Designing a minibinder for a WXG100 protein

How does a small protein grip a long, oily stretch of helices interrupted by charged and polar groups? Covering hydrocarbon releases water and is generally favorable, but burying a charge without a partner is costly. That is the problem posed by this target, a WXG100 family type VII secretion target from Pseudobutyrivibrio. Every structure here is modeled, and every verdict on binding is a prediction drawn from the modeled interface rather than a measurement.

Target sequence: MSEKLSAQDGVVAISFTGVDDLATEMETLATTAQGLKDNLDELKGVLQNNWDDDAARGLLMKYDDFMSNINIITADIYAVRDWSRDTSSLFRATVNENAENVSNALGV

Starting 76-residue binder: EEEEEEEEEEEEEVFALFRRIAKHMRENDLGEFLDELYDAVSSPAFKGFKDPKKRERALELILEIKRSYREMRRRL

Predicted starting complex, target first:
């Protein structure tokens, strides 16, 4: 497997040298997404309790679609984070094993 | 061999996840919806709110959500 994941159809290329940064970035995005979801949930409640006309009902149906999309995005962000952590751990273990083997062969 | 095959399937799943994230962020019109919602709630003709503090809270939330969503789009 190459050190990079190739971009296809607009997917951002990821390299193993940046996988730790990717995991950190995904964690930040997940935190932002959770805060957004909390605010959307509060906003829905405020609107449902205080906005009583036909226009509000149409808007609140659209809100459920947005919440669903954000839930999917959040789950996918966590999955990428987990992959990034696993890949980084595997890469670090391989690098350490190789460095140890070279050191042993050289007598240091 | 089975381990190598499972690794390739994991990579394909990660690519699918990235594609799904990008698709949802690209096709999601939440920003436009929030702008329309803000304009509606802030309109002098809007009579849906009995409590001015709840109206103010809704407007604050809309702006906070817009900021968070824009940040997510910028990073992705």
């Amino acid at each position: 497997m190459s050190e990079k994941l190739s971009a296809q159809d607009g997917v951002v290329a990821i390299s193993f040298t940046g996988v730790d940064d990717l995991a950190t970035e995904m964690e930040t995005l997940a935190t932002t997404a959770q805060g957004l979801k909390d605010n959307l949930d509060e906003l829905k409640g405020v609107l449902q309790n205080n906005w009583d006309d036909d226009a509000a009902r149409g808007l609140l149906m659209k809100y459920d679609d947005f919440m669903s999309n954000i839930n999917i995005i959040t789950a996918d962000i966590y999955a990428v984070r987990d992959w990034s952590r696993d890949t980084s751990s595997l890469f670090r273990a391989t690098v350490n094993e190789n460095a140890e083997n070279v050191s042993n062969a050289l007598g240091v | 061999e089975e381990e190598e095959e499972e690794e390739e399937e994991e990579e394909e799943e990660v690519f699918a996840l990235f594609r799904r994230i990008a698709k949802h962020m690209r096709e999601n019109d939440l920003g436009e919806f929030l702008d329309e919602l803000y304009d509606a709630v802030s309109s002098p003709a809007f009579k849906g709110f009995k409590d001015p503090k709840k109206r103010e809270r809704a407007l604050e939330l809309i702006l906070e959500i817009k900021r968070s969503y824009r940040e997510m789009r910028r990073r992705l």

Substitutions always refer to the binder. Each design is made from the baseline, the best design so far, and compared with it.

Binder Phe15, in helix 1, rests against target Val11. Should we expect Phe15Met to boost binding?

Result: No, expect essentially no change. Methionine finds no lasting partner, which suggests that the contact with Val11 contributes little. The starting design remains the baseline.

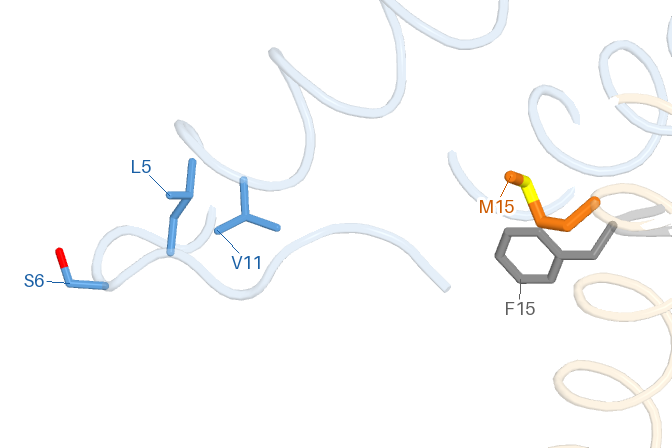
Phe15Met is shown with the old side chain in gray, the new one in orange, and target Leu5, Ser6 and Val11 in blue. In every panel, a dashed line is a polar contact in that particular model; only those that persist from model to model count as bonds in the text.

Binder Ile65, in helix 3, sits among target Leu36, Asn39, Leu40 and Leu43. Is Ile65Lys predicted to be affinity-enhancing, affinity-reducing or neutral?

Result: Strongly affinity-reducing in the prediction, so isoleucine stays. The binder cannot be placed reliably on the target, leaving no new contacts to interpret. A flexible, charged side chain is probably a poor match for this leucine-rich patch.

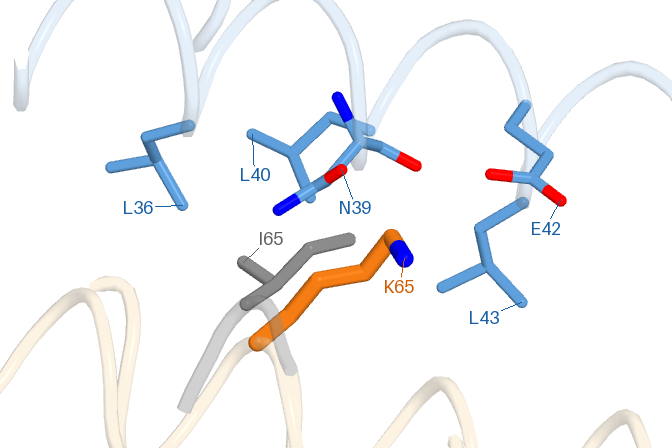
Ile65Lys with target Leu36, Asn39, Leu40, Glu42 and Leu43.

Binder His24, in helix 1, touches target Ile72 and Ile73, while binder Asp29, in helix 2, lies against target Phe66. Is His24Met/Asp29Ala bad news for binding?

Result: No, good news: predicted binding rises, and the pair joins the baseline. Met24 keeps both isoleucine contacts and adds target Asn69, while Ala29 still meets Phe66. Nonpolar side chains plausibly suit these oily neighbors better, but because the substitutions come together, neither can be credited alone.

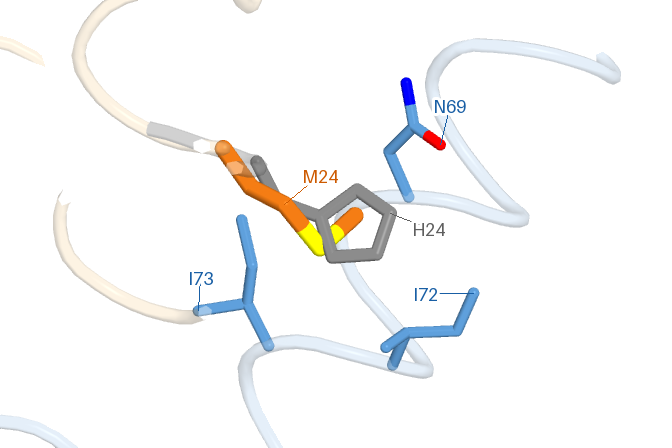
His24Met with target Asn69, Ile72 and Ile73.

Binder Val14, in helix 1, contacts target Val80 and Trp83, while Ala45, in a binder loop, has no consistent partner. Does Val14Ala/Ala45Arg make a better or a worse binder?

Result: Neither; predicted binding stays comparable, and the pair is set aside. Ala14 keeps Trp83 but loses Val80, Arg45 makes no persistent contact, and binder Phe15 picks up target Leu5. A smaller side chain seems tolerable at position 14, although opposing effects could be canceling.

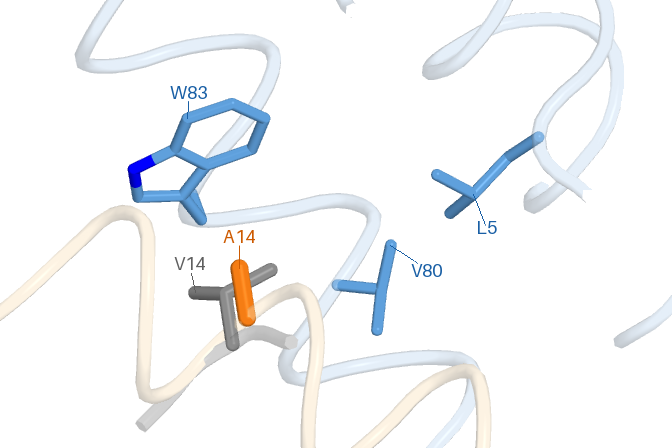
Val14Ala with target Leu5, Val80 and Trp83.

Binder Ile65 still lies against target Leu36, Asn39, Leu40 and Leu43. Should we expect a boost from Ile65Leu?

Result: No, expect a steep decline, so Ile65 is retained. Leucine touches the same residues, and the contacts alone do not explain the loss. Isoleucine branches closer to the backbone than its isomer does, so the precise shape may matter here as well as hydrophobicity.

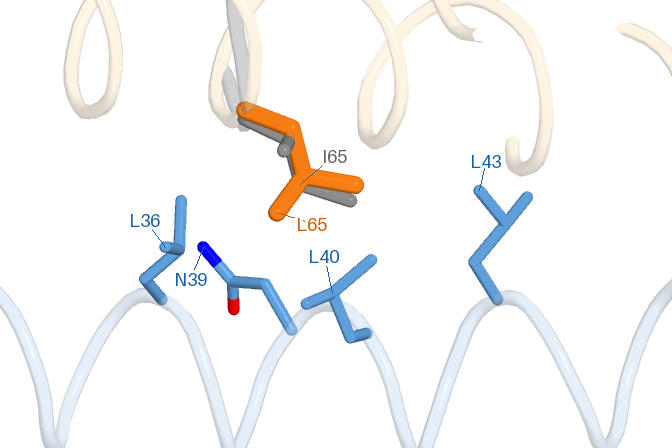
Ile65Leu with target Leu36, Asn39, Leu40 and Leu43.

Binder Ala29 rests on target Phe66. Would Ala29Glu enhance affinity, reduce it or be neutral?

Result: Neutral, by prediction, and alanine stays. Glutamate only grazes the ring and may leave its charge in water. Since an acidic residue is tolerated here, charge removal alone probably does not explain the earlier gain from His24Met/Asp29Ala.

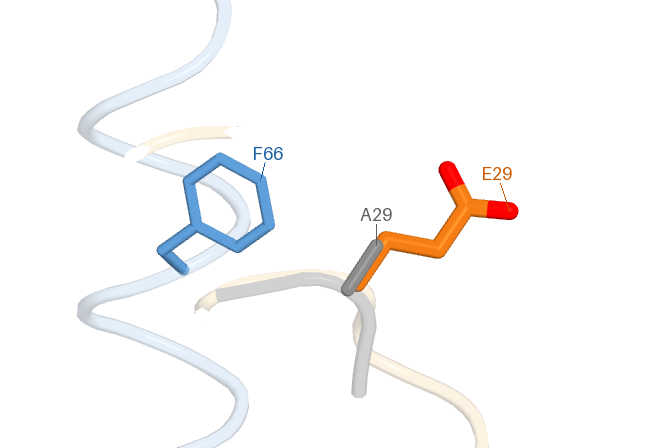
Ala29Glu with target Phe66.

Binder Arg75, at the end of helix 3, forms a salt bridge with target Glu25 and touches target Leu29. Does Arg75Ile spell trouble for binding?

Result: No, the predicted effect is neutral, and the baseline keeps arginine. Isoleucine gives up the salt bridge, retains Leu29 and adds target Thr28. The new packing may offset the lost charge pair, or that pair may be worth little.

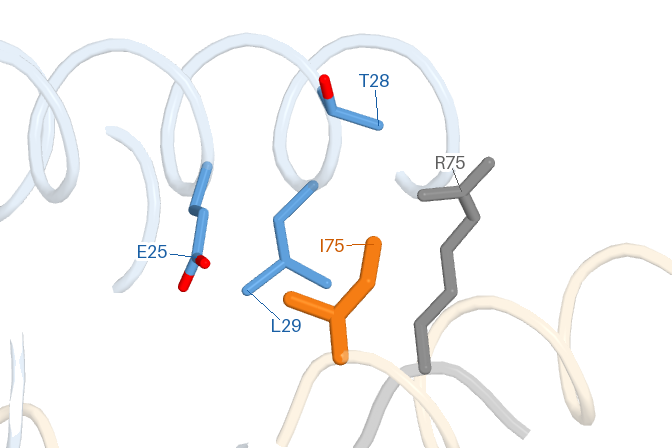
Arg75Ile with target Glu25, Thr28 and Leu29.

Binder Leu61, in helix 3, nestles against target Asn39, Glu42 and Leu43. Does Leu61Lys turn this into a better or a worse binder?

Result: A far worse binder in the prediction, so leucine stays. Lysine hydrogen-bonds to Asn39, forms a salt bridge with Glu42 and still touches Leu43. Elsewhere, binder Leu30, Glu36 and Ala40 gain contacts with target Leu40, Lys62 and Trp51, respectively, while binder Val14, Lys54 and Ser68 lose theirs with target Val80, Asn50 and Leu36. The new polar bonds probably fail to repay the cost of partly burying a charge and shifting the interface.

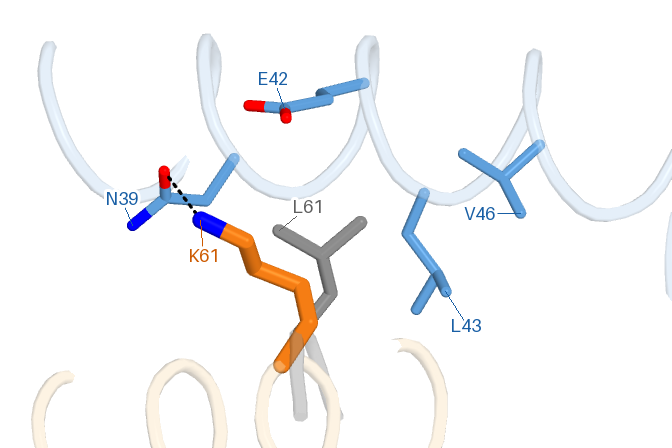
Leu61Lys with target Asn39, Glu42, Leu43 and Val46.

Binder Ile65 has target Leu36, Asn39, Leu40 and Leu43 as its neighbors. Is Ile65Trp likely to boost binding?

Result: No, expect a large decline, and the baseline is unchanged. The model yields no trustworthy arrangement of the complex. The indole ring may be too bulky, which, together with the lysine and leucine results, suggests a space closely fitted to isoleucine.

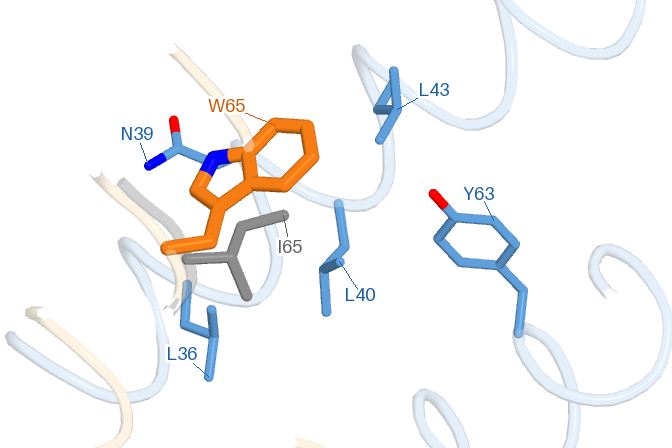
Ile65Trp with target Leu36, Asn39, Leu40, Leu43 and Tyr63.

Binder Phe46, in the loop between helices 2 and 3, leans on target Trp51. How should Phe46Leu be classified: affinity-enhancing, affinity-reducing or neutral?

Result: Affinity-enhancing, as computed, and it is carried forward. Leu46 still meets Trp51, which binder Ala40 now touches too. Binder Glu36 gains target Leu59, while binder Phe49 loses target Val46. The smaller side chain may let the loop and helix 2 settle more closely around the tryptophan.

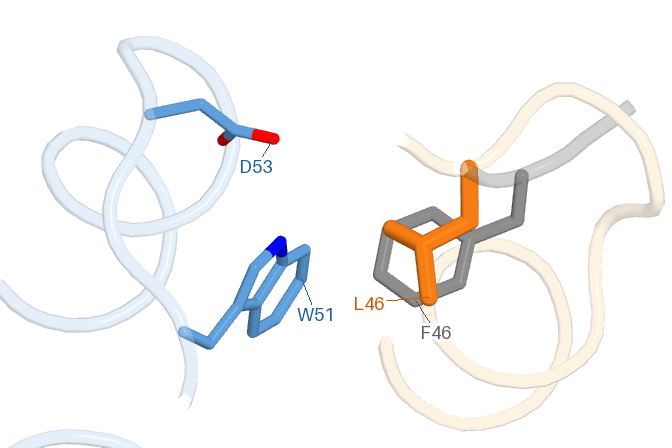
Phe46Leu with target Trp51 and Asp53.

Binder Val41, in helix 2, also touches target Trp51. Is Val41Ile bad news for binding?

Result: No, the prediction is neutral news, and valine stays. Isoleucine preserves the contact, and binder Glu11 reaches target Trp83. There appears to be room for the extra carbon but little reward for it.

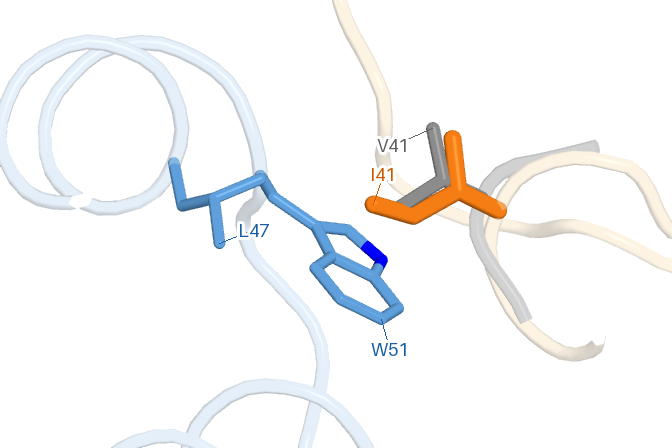
Val41Ile with target Leu47 and Trp51.

Binder Phe33, in helix 2, lies among target Leu59, Lys62, Tyr63 and Phe66. Would Phe33Trp give a better or a worse binder?

Result: A better binder, by prediction, and the new baseline. Trp33 keeps those neighbors, reaches target Leu40 and hydrogen-bonds to the backbone of Leu59. Farther away, binder Phe15 gains target Val12 and Ile14, and binder Arg19 gains target Ala7, while binder Glu36 and Leu37 lose target Leu59 and Trp51, respectively. The indole probably helps by filling more space and supplying an NH donor that phenylalanine lacks.

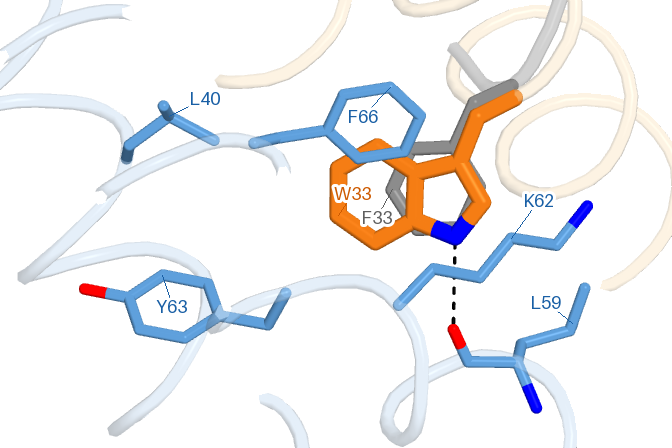
Phe33Trp with target Leu40, Leu59, Lys62, Tyr63 and Phe66.

Binder Glu71, in helix 3, only brushes target Thr32. Should we expect Glu71Lys to strengthen binding?

Result: No, expect about the same binding, so glutamate remains. Lysine touches Thr32 just as lightly, and binder Phe15 loses target Ile14. This position is probably too peripheral for the sign of its charge to matter.

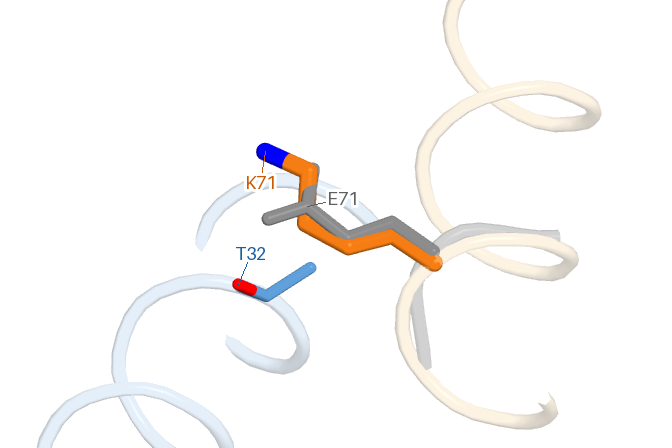
Glu71Lys with target Thr32.

Binder Phe18, in helix 1, now contacts target Leu5 and Met26. Does Phe18Leu count as affinity-enhancing, affinity-reducing or neutral?

Result: Neutral in the model, and it is not adopted. Leucine keeps Met26 and trades Leu5 for target Val80. Binder Phe15 also loses target Val12 and Ile14, and binder Arg19 loses target Ala7, suggesting that contacts with the target's N-terminal loop add little or are easily replaced.

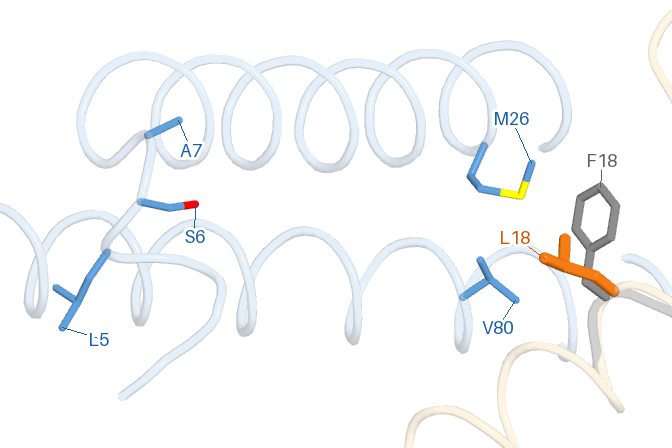
Phe18Leu with target Leu5, Ser6, Ala7, Met26 and Val80.

Binder Glu64, in helix 3, makes glancing contact with target Asn39. Will binding suffer with Glu64Met?

Result: No, predicted binding holds level, and the baseline stands. Methionine also just skims Asn39, while binder Phe15 and Arg19 lose target Val12 and Ala7, respectively. Added hydrophobicity seems to bring nothing where the side chain has so little to cover.

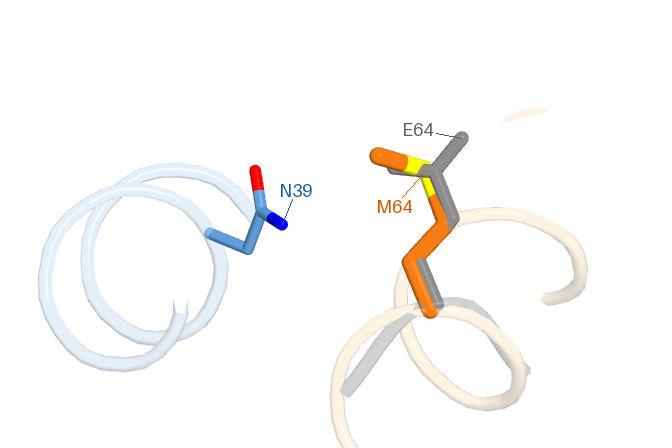
Glu64Met with target Asn39.

Binder Tyr69, in helix 3, now scarcely reaches target Leu36. Is the binder better or worse with Tyr69Trp?

Result: Neither; computed binding is comparable, and tyrosine stays. Tryptophan settles against target Leu36 and Ile73, but binder Phe15, Phe18 and Arg19 lose target Ile14, Leu5 and Ala7, respectively. The local gain may be small or offset by these shifts.

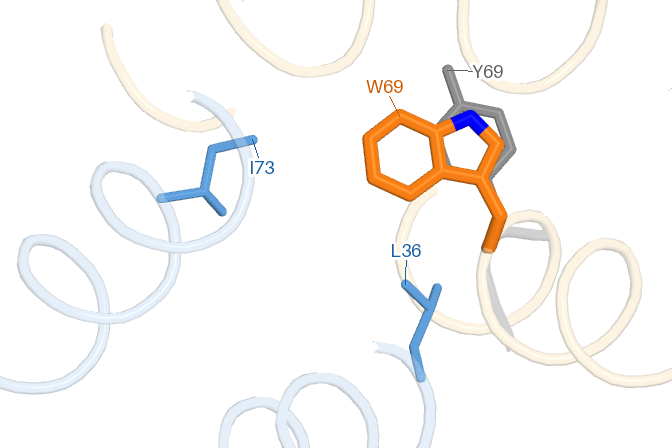
Tyr69Trp with target Leu36 and Ile73.

Binder Glu10, in helix 1, lightly touches target Trp83. Can we expect a boost from Glu10Gly?

Result: No, expect no real change, and glutamate is kept. Glycine's contact with Trp83 is equally faint. Although glycine generally destabilizes helices, the interface appears to depend little on this position.

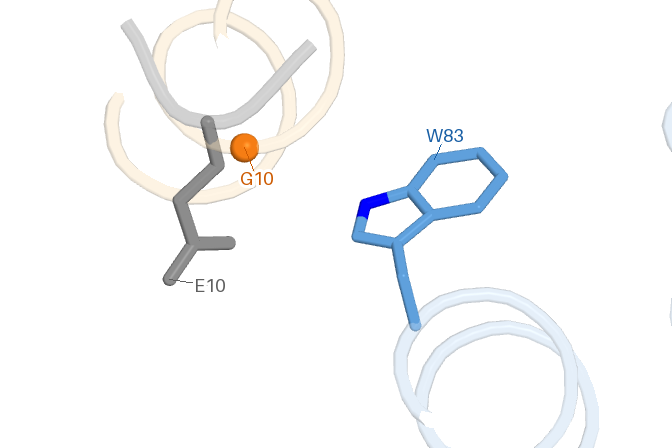
Glu10Gly with target Trp83.

The best design overall carries His24Met/Asp29Ala/Phe33Trp/Phe46Leu. It is predicted to bind far better than the starting design, and its interface is modeled with confidence.

Final sequence: EEEEEEEEEEEEEVFALFRRIAKMMRENALGEWLDELYDAVSSPALKGFKDPKKRERALELILEIKRSYREMRRRL

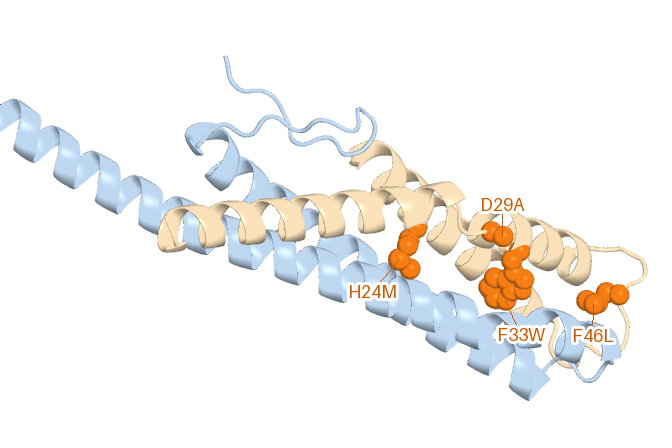
The whole final complex, with the target in pale blue, the binder in pale orange and the side chains that differ from the start as orange spheres.

What does this target want from a binder? Along binder helix 3, the predictions favor closely fitted aliphatic side chains: Ile65 against target Leu36, Leu40 and Leu43, and Leu61 beside it. In helix 2 they favor Trp33, a large aromatic that packs among target Leu40, Tyr63 and Phe66 and hydrogen-bonds to the backbone of target Leu59. Around target Trp51 they prefer leucine to phenylalanine at binder position 46, with either valine or isoleucine at 41. They also favor the nonpolar pair Met24 and Ala29, taken together, facing target Ile72, Ile73 and Phe66.

The predictions argue against lysine at binder position 61, even with polar partners available, and against charge, bulk or altered branching at 65. They show little to gain from the substitutions tried at marginal positions 10, 64 and 71, or at 15, 18, 69 and 75. Overall, they favor a nonpolar face shaped to the target's helices and Trp51, with hydrogen bonds added where they preserve that fit.